Replacing residues in a nanobody against ParE

The target is plasmid stabilization protein ParE from Pseudomonadota: MPSPATFLLTRNAALDLRRIHTRSRREWGDDVADQYLTDLYAVMGVAAANPEKGRLRQYRSAPFLMIPARQHFVIYDLVPHGIAVLTVQHQVRDIESLIADLTPAFHAEVERLKRKPDCPRSRPQKCA

The starting nanobody, numbered sequentially rather than by an antibody scheme, is: EVQLVESGGGLVQAGGSLRLSCVASGITSSFLLAAWYRQPPGNERDWVATIFGGQTEYADSVKGRFTVSRDNAKNTLYLQMNSLEPEDTATYYCWDRFYDIWGQGTLVTVSS

The two are predicted to dock like this:
Amino acid sequence: MPSPATFLLTRNAALDLRRIHTRSRREWGDDVADQYLTDLYAVMGVAAANPEKGRLRQYRSAPFLMIPARQHFVIYDLVPHGIAVLTVQHQVRDIESLIADLTPAFHAEVERLKRKPDCPRSRPQKCA
Amino acid sequence: EVQLVESGGGLVQAGGSLRLSCVASGITSSFLLAAWYRQPPGNERDWVATIFGGQTEYADSVKGRFTVSRDNAKNTLYLQMNSLEPEDTATYYCWDRFYDIWGQGTLVTVSS
């Protein structure tokens, strides 16, 4: 059977998610924070299955894909059999300069992830 | 072996039109996320247009004049350039983001 589409997390995206979860736990408690993170992962799964659901965004000279998830945007790029999540940023932030500055590091990490054959699917930490 | 080859460049008078083509070979699914760039003589490479699925984005300087599109059956990316100006003179490059490959470029010269 063909493998289902999956999402992979860059190191930066994993750190972003930990920070979001820690803040949510502090403000709203464990149950709300766990559900919030689950909702973010669900949107990443949707984007992995159908990357065209995201919006194309051109950050200076480099394009990325963006999909809203709760109060955040998931910013991602394409890899074989799914997506690589680059960063997860709050929707009210002006992230254009941040993304532009990080573009070389994002591209390098995406290219590294593309080289890993049969990377485990839907397990964010398995390919790091 | 994966290659991108641009064509369709040439000399054109201001106000004219050209259609650039970028053909991918050695791959079966290309240009899902792809772009055109240009490098004016003596200057850095500038972004022109990006296509992803049914979505497109354009640099302000070309918006309304240029159209990026693709034909999946022919494995070809296009750039339709209308109302050309001397400032559009450049070598035009296609780029496939997924494979991270560039063509060798096609020269467009717009005379006044």

All structures and binding effects here are predicted rather than measured, and they may be mistaken.

What does E57K do in the binder's CDR2?

Result: The modelled interaction gets stronger. Glutamate and lysine both rest against target L56, so the contacts do not explain the gain, although the reversed charge may matter. This variant becomes the parent sequence.

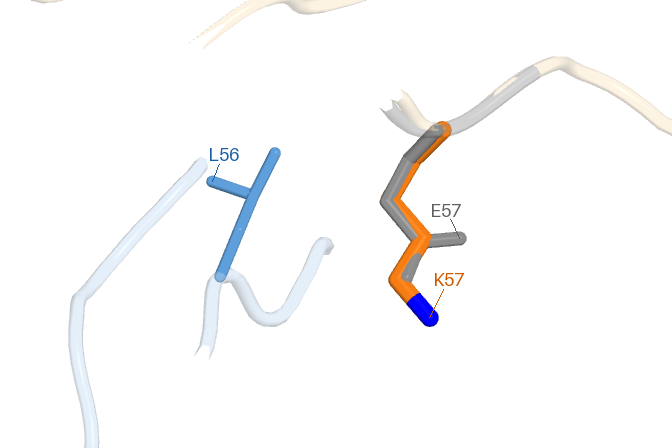
E57K beside target L56, with the old side chain gray, the new one orange and target residues blue. Dashes in these pictures mark polar contacts in a single prediction; the text follows the consensus of the predictions, so the two can differ.

How does G53N/R97Y fare, with one replacement in CDR2 and one in CDR3?

Result: Predicted binding is sharply reduced, and the nanobody cannot be placed reliably. In the parent, G53 only grazes target E52, while R97 forms salt bridges with target D77 and E111 and leans on H107. Tyrosine cannot supply that charge, a plausible cause, but the two replacements cannot be judged separately.

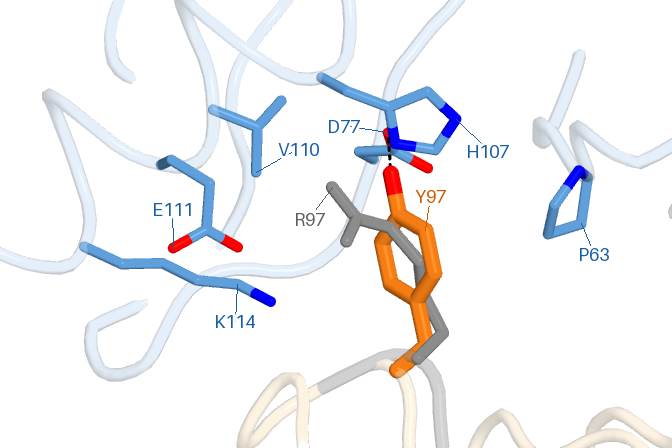
R97Y with target D77, H107, E111 and nearby residues.

What about Q55Y/F98K, again in CDR2 and CDR3?

Result: The pair is predicted to impair binding severely, leaving no dependable model of the complex. Binder Q55 normally hydrogen-bonds to the backbone of target G54 and L56, and F98 lies against the hydrophobic run L78, V79 and P80. A bulky ring could disrupt the first site, and a charge could disrupt the second.

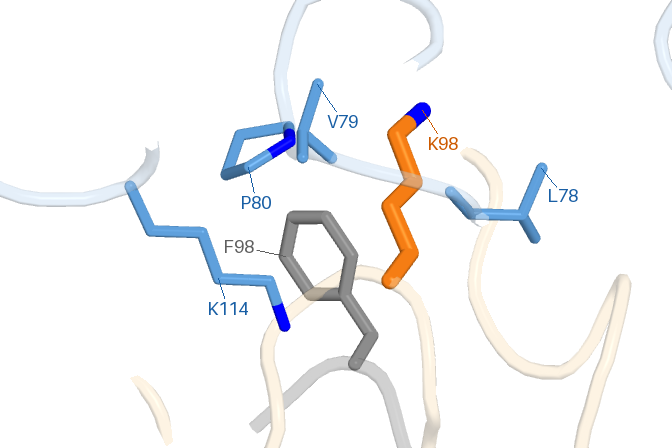
F98K with target L78, V79, P80 and K114.

Does F52M in CDR2 change anything?

Result: The modelled interaction gets much weaker. Methionine keeps the phenylalanine's neighbours, target P51, E52, L56 and L65, and even reaches L78. Elsewhere, however, binder L32 leaves target L78, W47 loses its hydrogen bond to Q58, and R97 leaves H107. A flexible chain may seat the nanobody less well than a rigid ring.

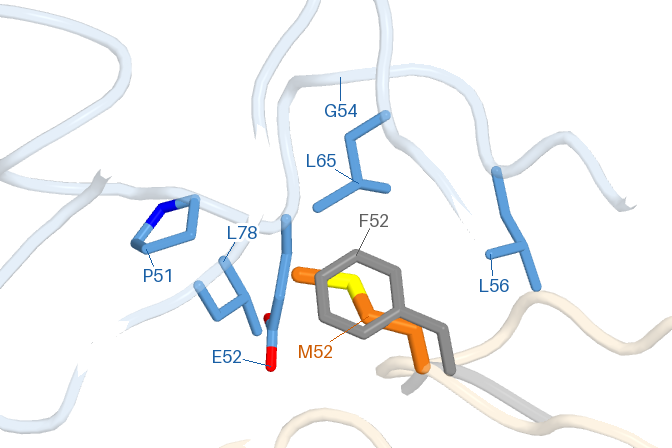
F52M among target P51, E52, G54, L56, L65 and L78.

What happens with Q55R in CDR2?

Result: This replacement is expected to reduce affinity greatly, and no trustworthy binding arrangement emerges. Besides bonding to the target backbone, the glutamine lies against target R55 and L56. Arginine is longer and would bring a positive charge near R55, so both fit and repulsion may count against it.

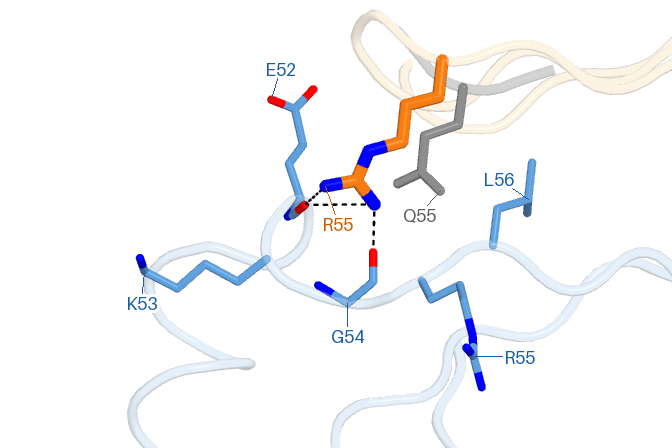
Q55R beside the target stretch from E52 to L56.

And W95Y, in CDR3?

Result: Predicted binding is reduced. Tryptophan rests on target P63, whereas tyrosine makes no lasting contact with the target, and binder L32 also loses L78. Proline stacks well on aromatic faces, but the smaller ring apparently falls short here.

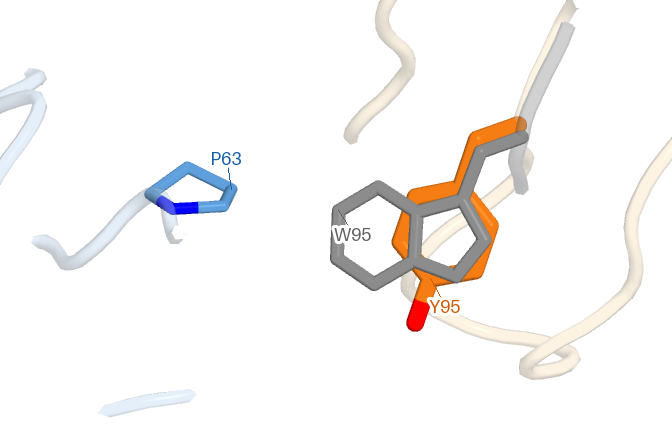
W95Y near target P63.

What follows from L33H in CDR1?

Result: A large loss of affinity is expected, and the nanobody's position becomes uncertain. The leucine also sits against target P63. A polar ring with different geometry is probably a poor match for this nonpolar spot.

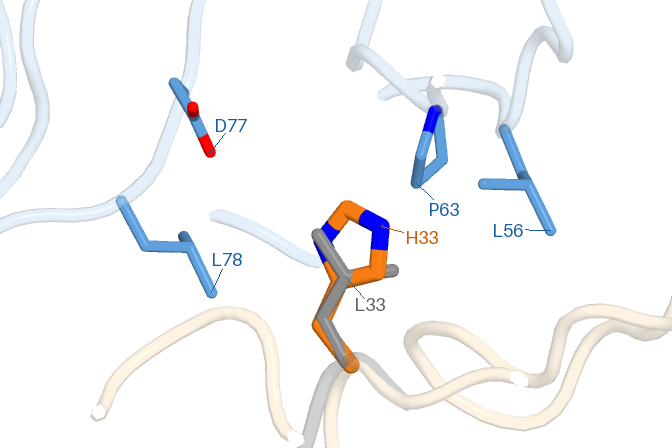
L33H laid onto the parent's pose, with target L56, P63, D77 and L78.

What is the effect of adding a hydroxyl with F98Y?

Result: Predicted binding is essentially unchanged. Tyrosine keeps target V79 and P80, along with the backbone hydrogen bond to K114. It gives up target L78, which binder L33 picks up, so the changes may offset each other. The parent sequence keeps F98.

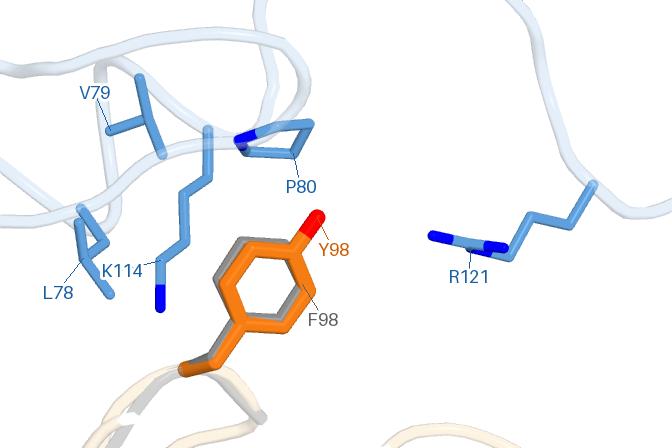
F98Y with target L78, V79, P80, K114 and R121.

How does the charge reversal R97E play out?

Result: It is predicted to impair binding badly, with no credible placement of the nanobody. Arginine pairs with target D77 and E111, and glutamate would face both with a like charge. Target K114 is also close, but the two acids appear to set the preference.

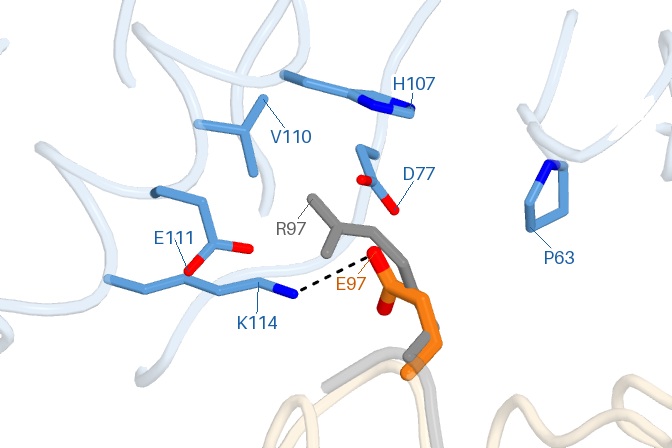
R97E with target D77, E111, K114 and nearby residues.

Where does T50S/F98H, in CDR2 and CDR3, lead?

Result: The modelled interaction gets weaker. Serine keeps the hydrogen bond to target Q58 and the contact with P63 but, lacking threonine's methyl group, loses L56. Histidine gains a hydrogen bond to the target V79 backbone and loses L78. Binder L32, L33 and R97 add contacts, yet these may not repay the nonpolar packing lost at either position.

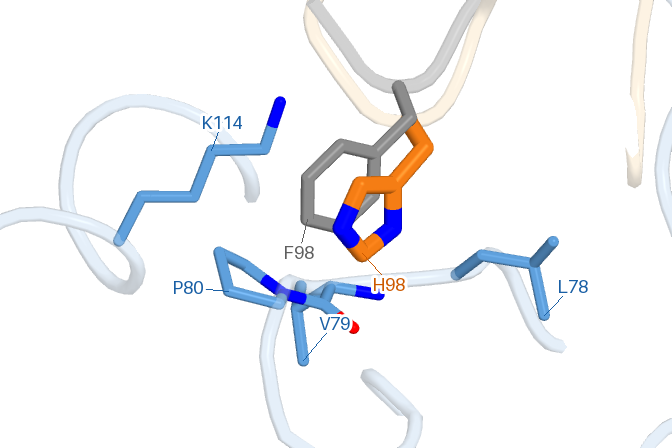
F98H with target L78, V79, P80 and K114.

Suppose both positions take isoleucine, as in K57I/F98I?

Result: This variant is expected to reduce affinity. Binder I57 spreads from target L56 to R57 and Q58, while I98 keeps L78 and P80 but misses V79. Binder L33 and F52 both gain target L78. The cost could come from removing the lysine or from the branched shape at 98, and the extra contacts do not cover it.

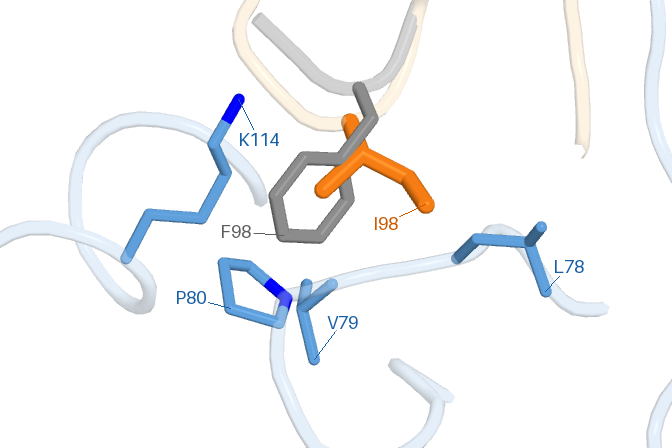
F98I with target L78, V79, P80 and K114.

What comes of L33M/T50Y, in CDR1 and CDR2?

Result: Predicted binding falls steeply, and the complex cannot be modelled with confidence. Both original side chains meet target P63, and T50 also touches L56 and hydrogen-bonds to Q58. Tyrosine may crowd this shared space, though the methionine could be responsible too.

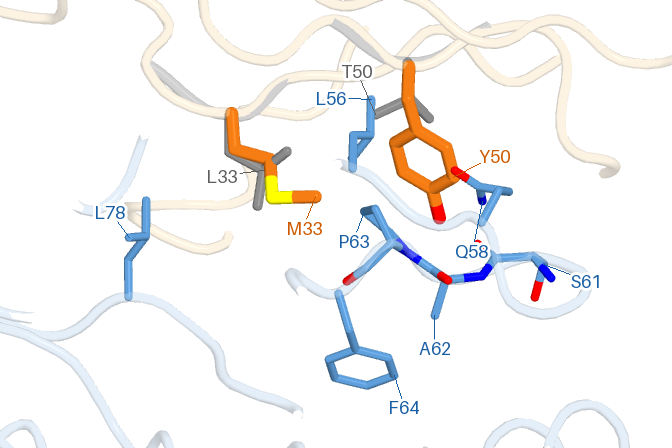
L33M/T50Y laid onto the parent's pose, with target L56, Q58, P63 and nearby residues.

How does F98L compare with the parent?

Result: It is predicted to improve binding. Leucine keeps target L78, V79 and P80 and the backbone bond to K114. Around it, binder L32 gains target E52, L33 gains L78, and the R97 backbone hydrogen-bonds to K114. A smaller side chain that still covers all three hydrophobic residues may let the loops settle better. F98L joins E57K in the parent sequence.

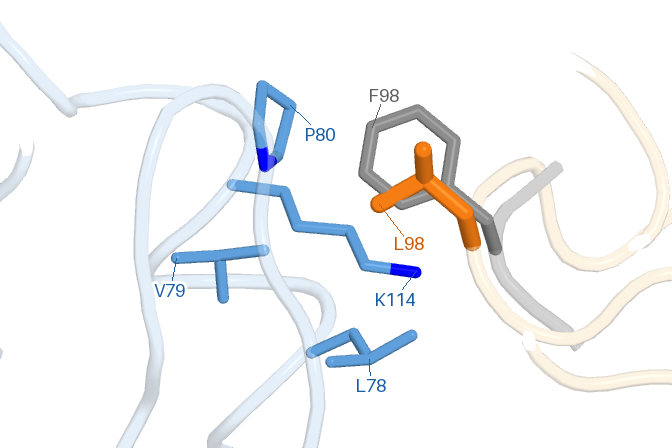
F98L with target L78, V79, P80 and K114.

What does the switch between isomers in L33I do?

Result: The modelled interaction weakens greatly. Isoleucine retains target P63 and L78 and adds L65, while binder L32 loses E52. These contacts hardly explain so large a drop. Branching next to the backbone may suit CDR1 poorly.

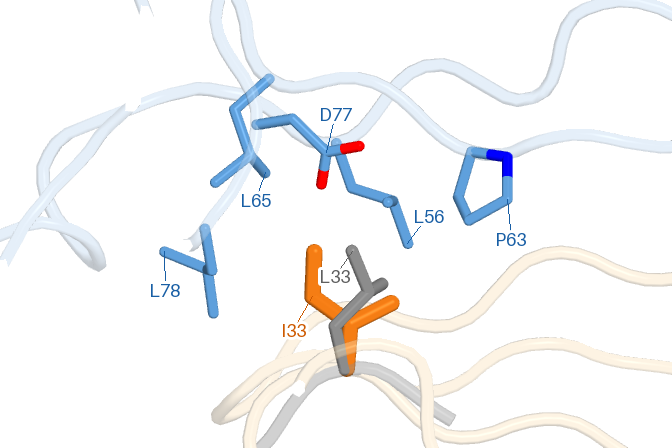
L33I with target L56, P63, L65, D77 and L78.

And if leucine goes into CDR2, as F52L?

Result: Predicted binding is greatly reduced. Leucine keeps target E52, L56 and L65 but not P51, which binder L32 touches instead, and binder R97 comes away from H107. As with methionine, being hydrophobic seems insufficient without the broad, flat ring.

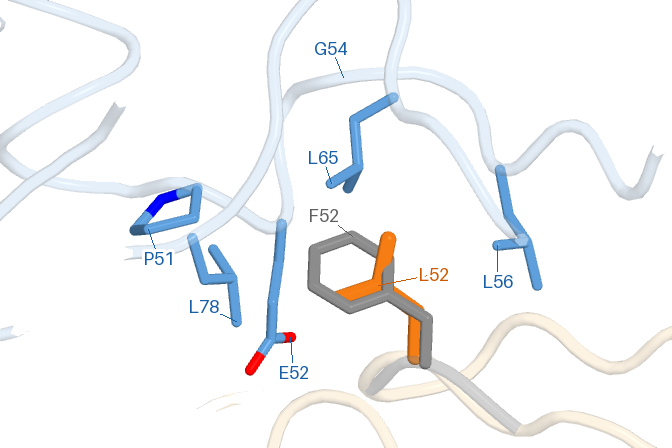
F52L among target P51, E52, G54, L56, L65 and L78.

What does L33F/Y99N bring to CDR1 and CDR3?

Result: Affinity is expected to drop sharply. Binder F33 adds target L56 to P63 and L78, while N99 loses the tyrosine's faint contact with K114. Binder R97 loses H107 and its salt bridge to E111, and binder D100 also leaves E111. Either replacement might be shifting CDR3 away from this target helix.

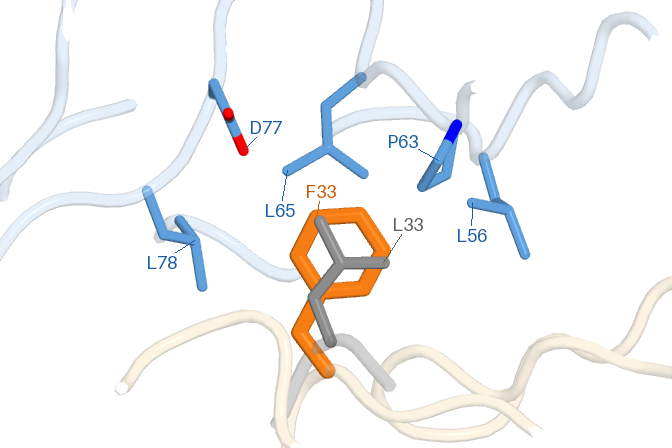
L33F with target L56, P63, L65, D77 and L78.

How does L32R/G54D, in CDR1 and CDR2, turn out?

Result: The pair is expected to enhance affinity. Where binder L32 merely lay against target E52, arginine forms a salt bridge, and it still packs against L78. Binder position 54 has no stable target contact before or after. Binder F52 gains target L78, while L33 loses it and W47 loses S61. The salt bridge is the likeliest explanation, but neither replacement is tested alone. Both enter the parent sequence.

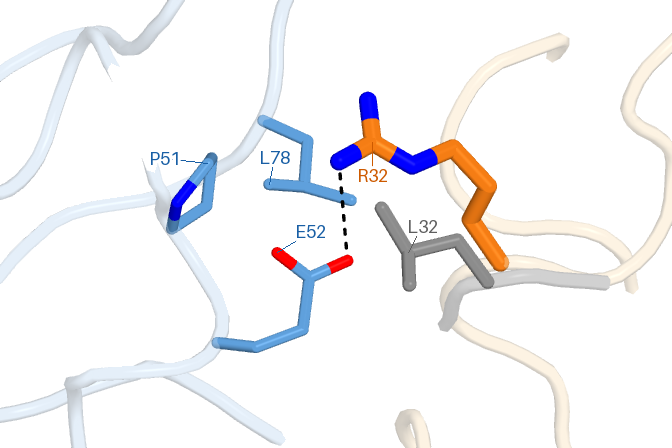
L32R with target P51, E52 and L78.

What is the outcome of F52T?

Result: The modelled interaction becomes far weaker. Phenylalanine spans target P51, E52, L56, L65 and L78, whereas threonine reaches only L56, and binder W47 loses its hydrogen bond to Q58. The small polar side chain probably leaves the pocket largely unfilled.

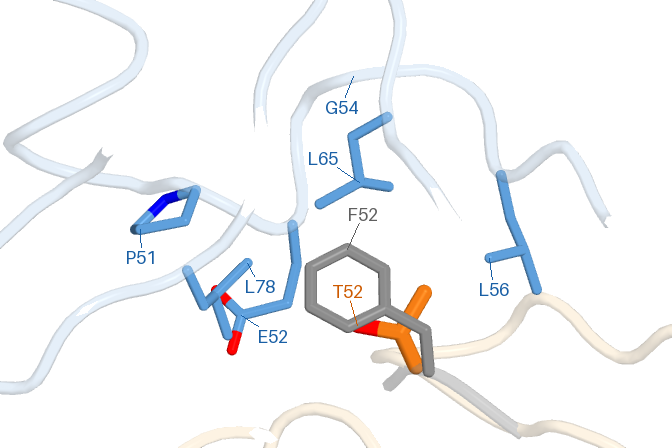
F52T among target P51, E52, G54, L56, L65 and L78.

The best design overall carries L32R/G54D/E57K/F98L. Its interface is modelled with confidence, and its predicted binding is much improved over the start: EVQLVESGGGLVQAGGSLRLSCVASGITSSFRLAAWYRQPPGNERDWVATIFGDQTKYADSVKGRFTVSRDNAKNTLYLQMNSLEPEDTATYYCWDRLYDIWGQGTLVTVSS

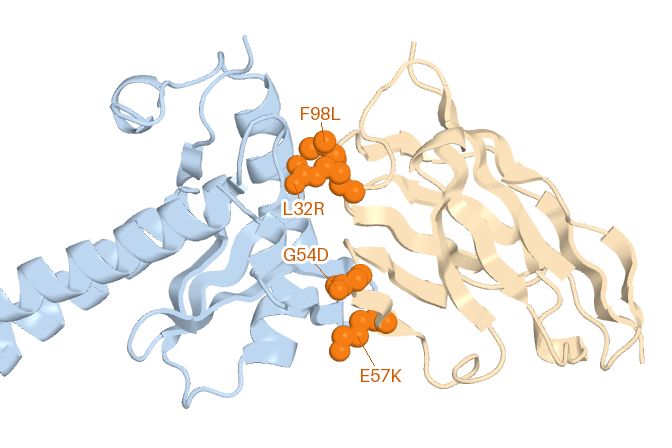
The final complex, with the target pale blue, the binder pale orange and side chains that differ from the start as orange spheres.

So what does ParE want from a binder? The predictions favor a closely fitted hydrophobic core. Binder F52 fills the pocket around target P51, L56 and L65, binder L33 and W95 meet P63, and leucine does best at 98 against target L78, V79 and P80.

Around that core, they favor arginine at binder 97 for target D77 and E111, glutamine at 55 for the target backbone, and lysine over glutamate at 57. Arginine at 32 for target E52 and threonine at 50 for Q58 also look suitable, although that evidence comes from paired replacements. Framework residues Y37 and W47 hydrogen-bond to target S61 and Q58, but neither is varied.

The predictions argue against removing the ring at 52, shrinking it at 95, reshaping L33, or placing arginine at 55 or an acid at 97. Extra contacts alone are a poor guide, since several variants gain them and are still predicted to bind less well.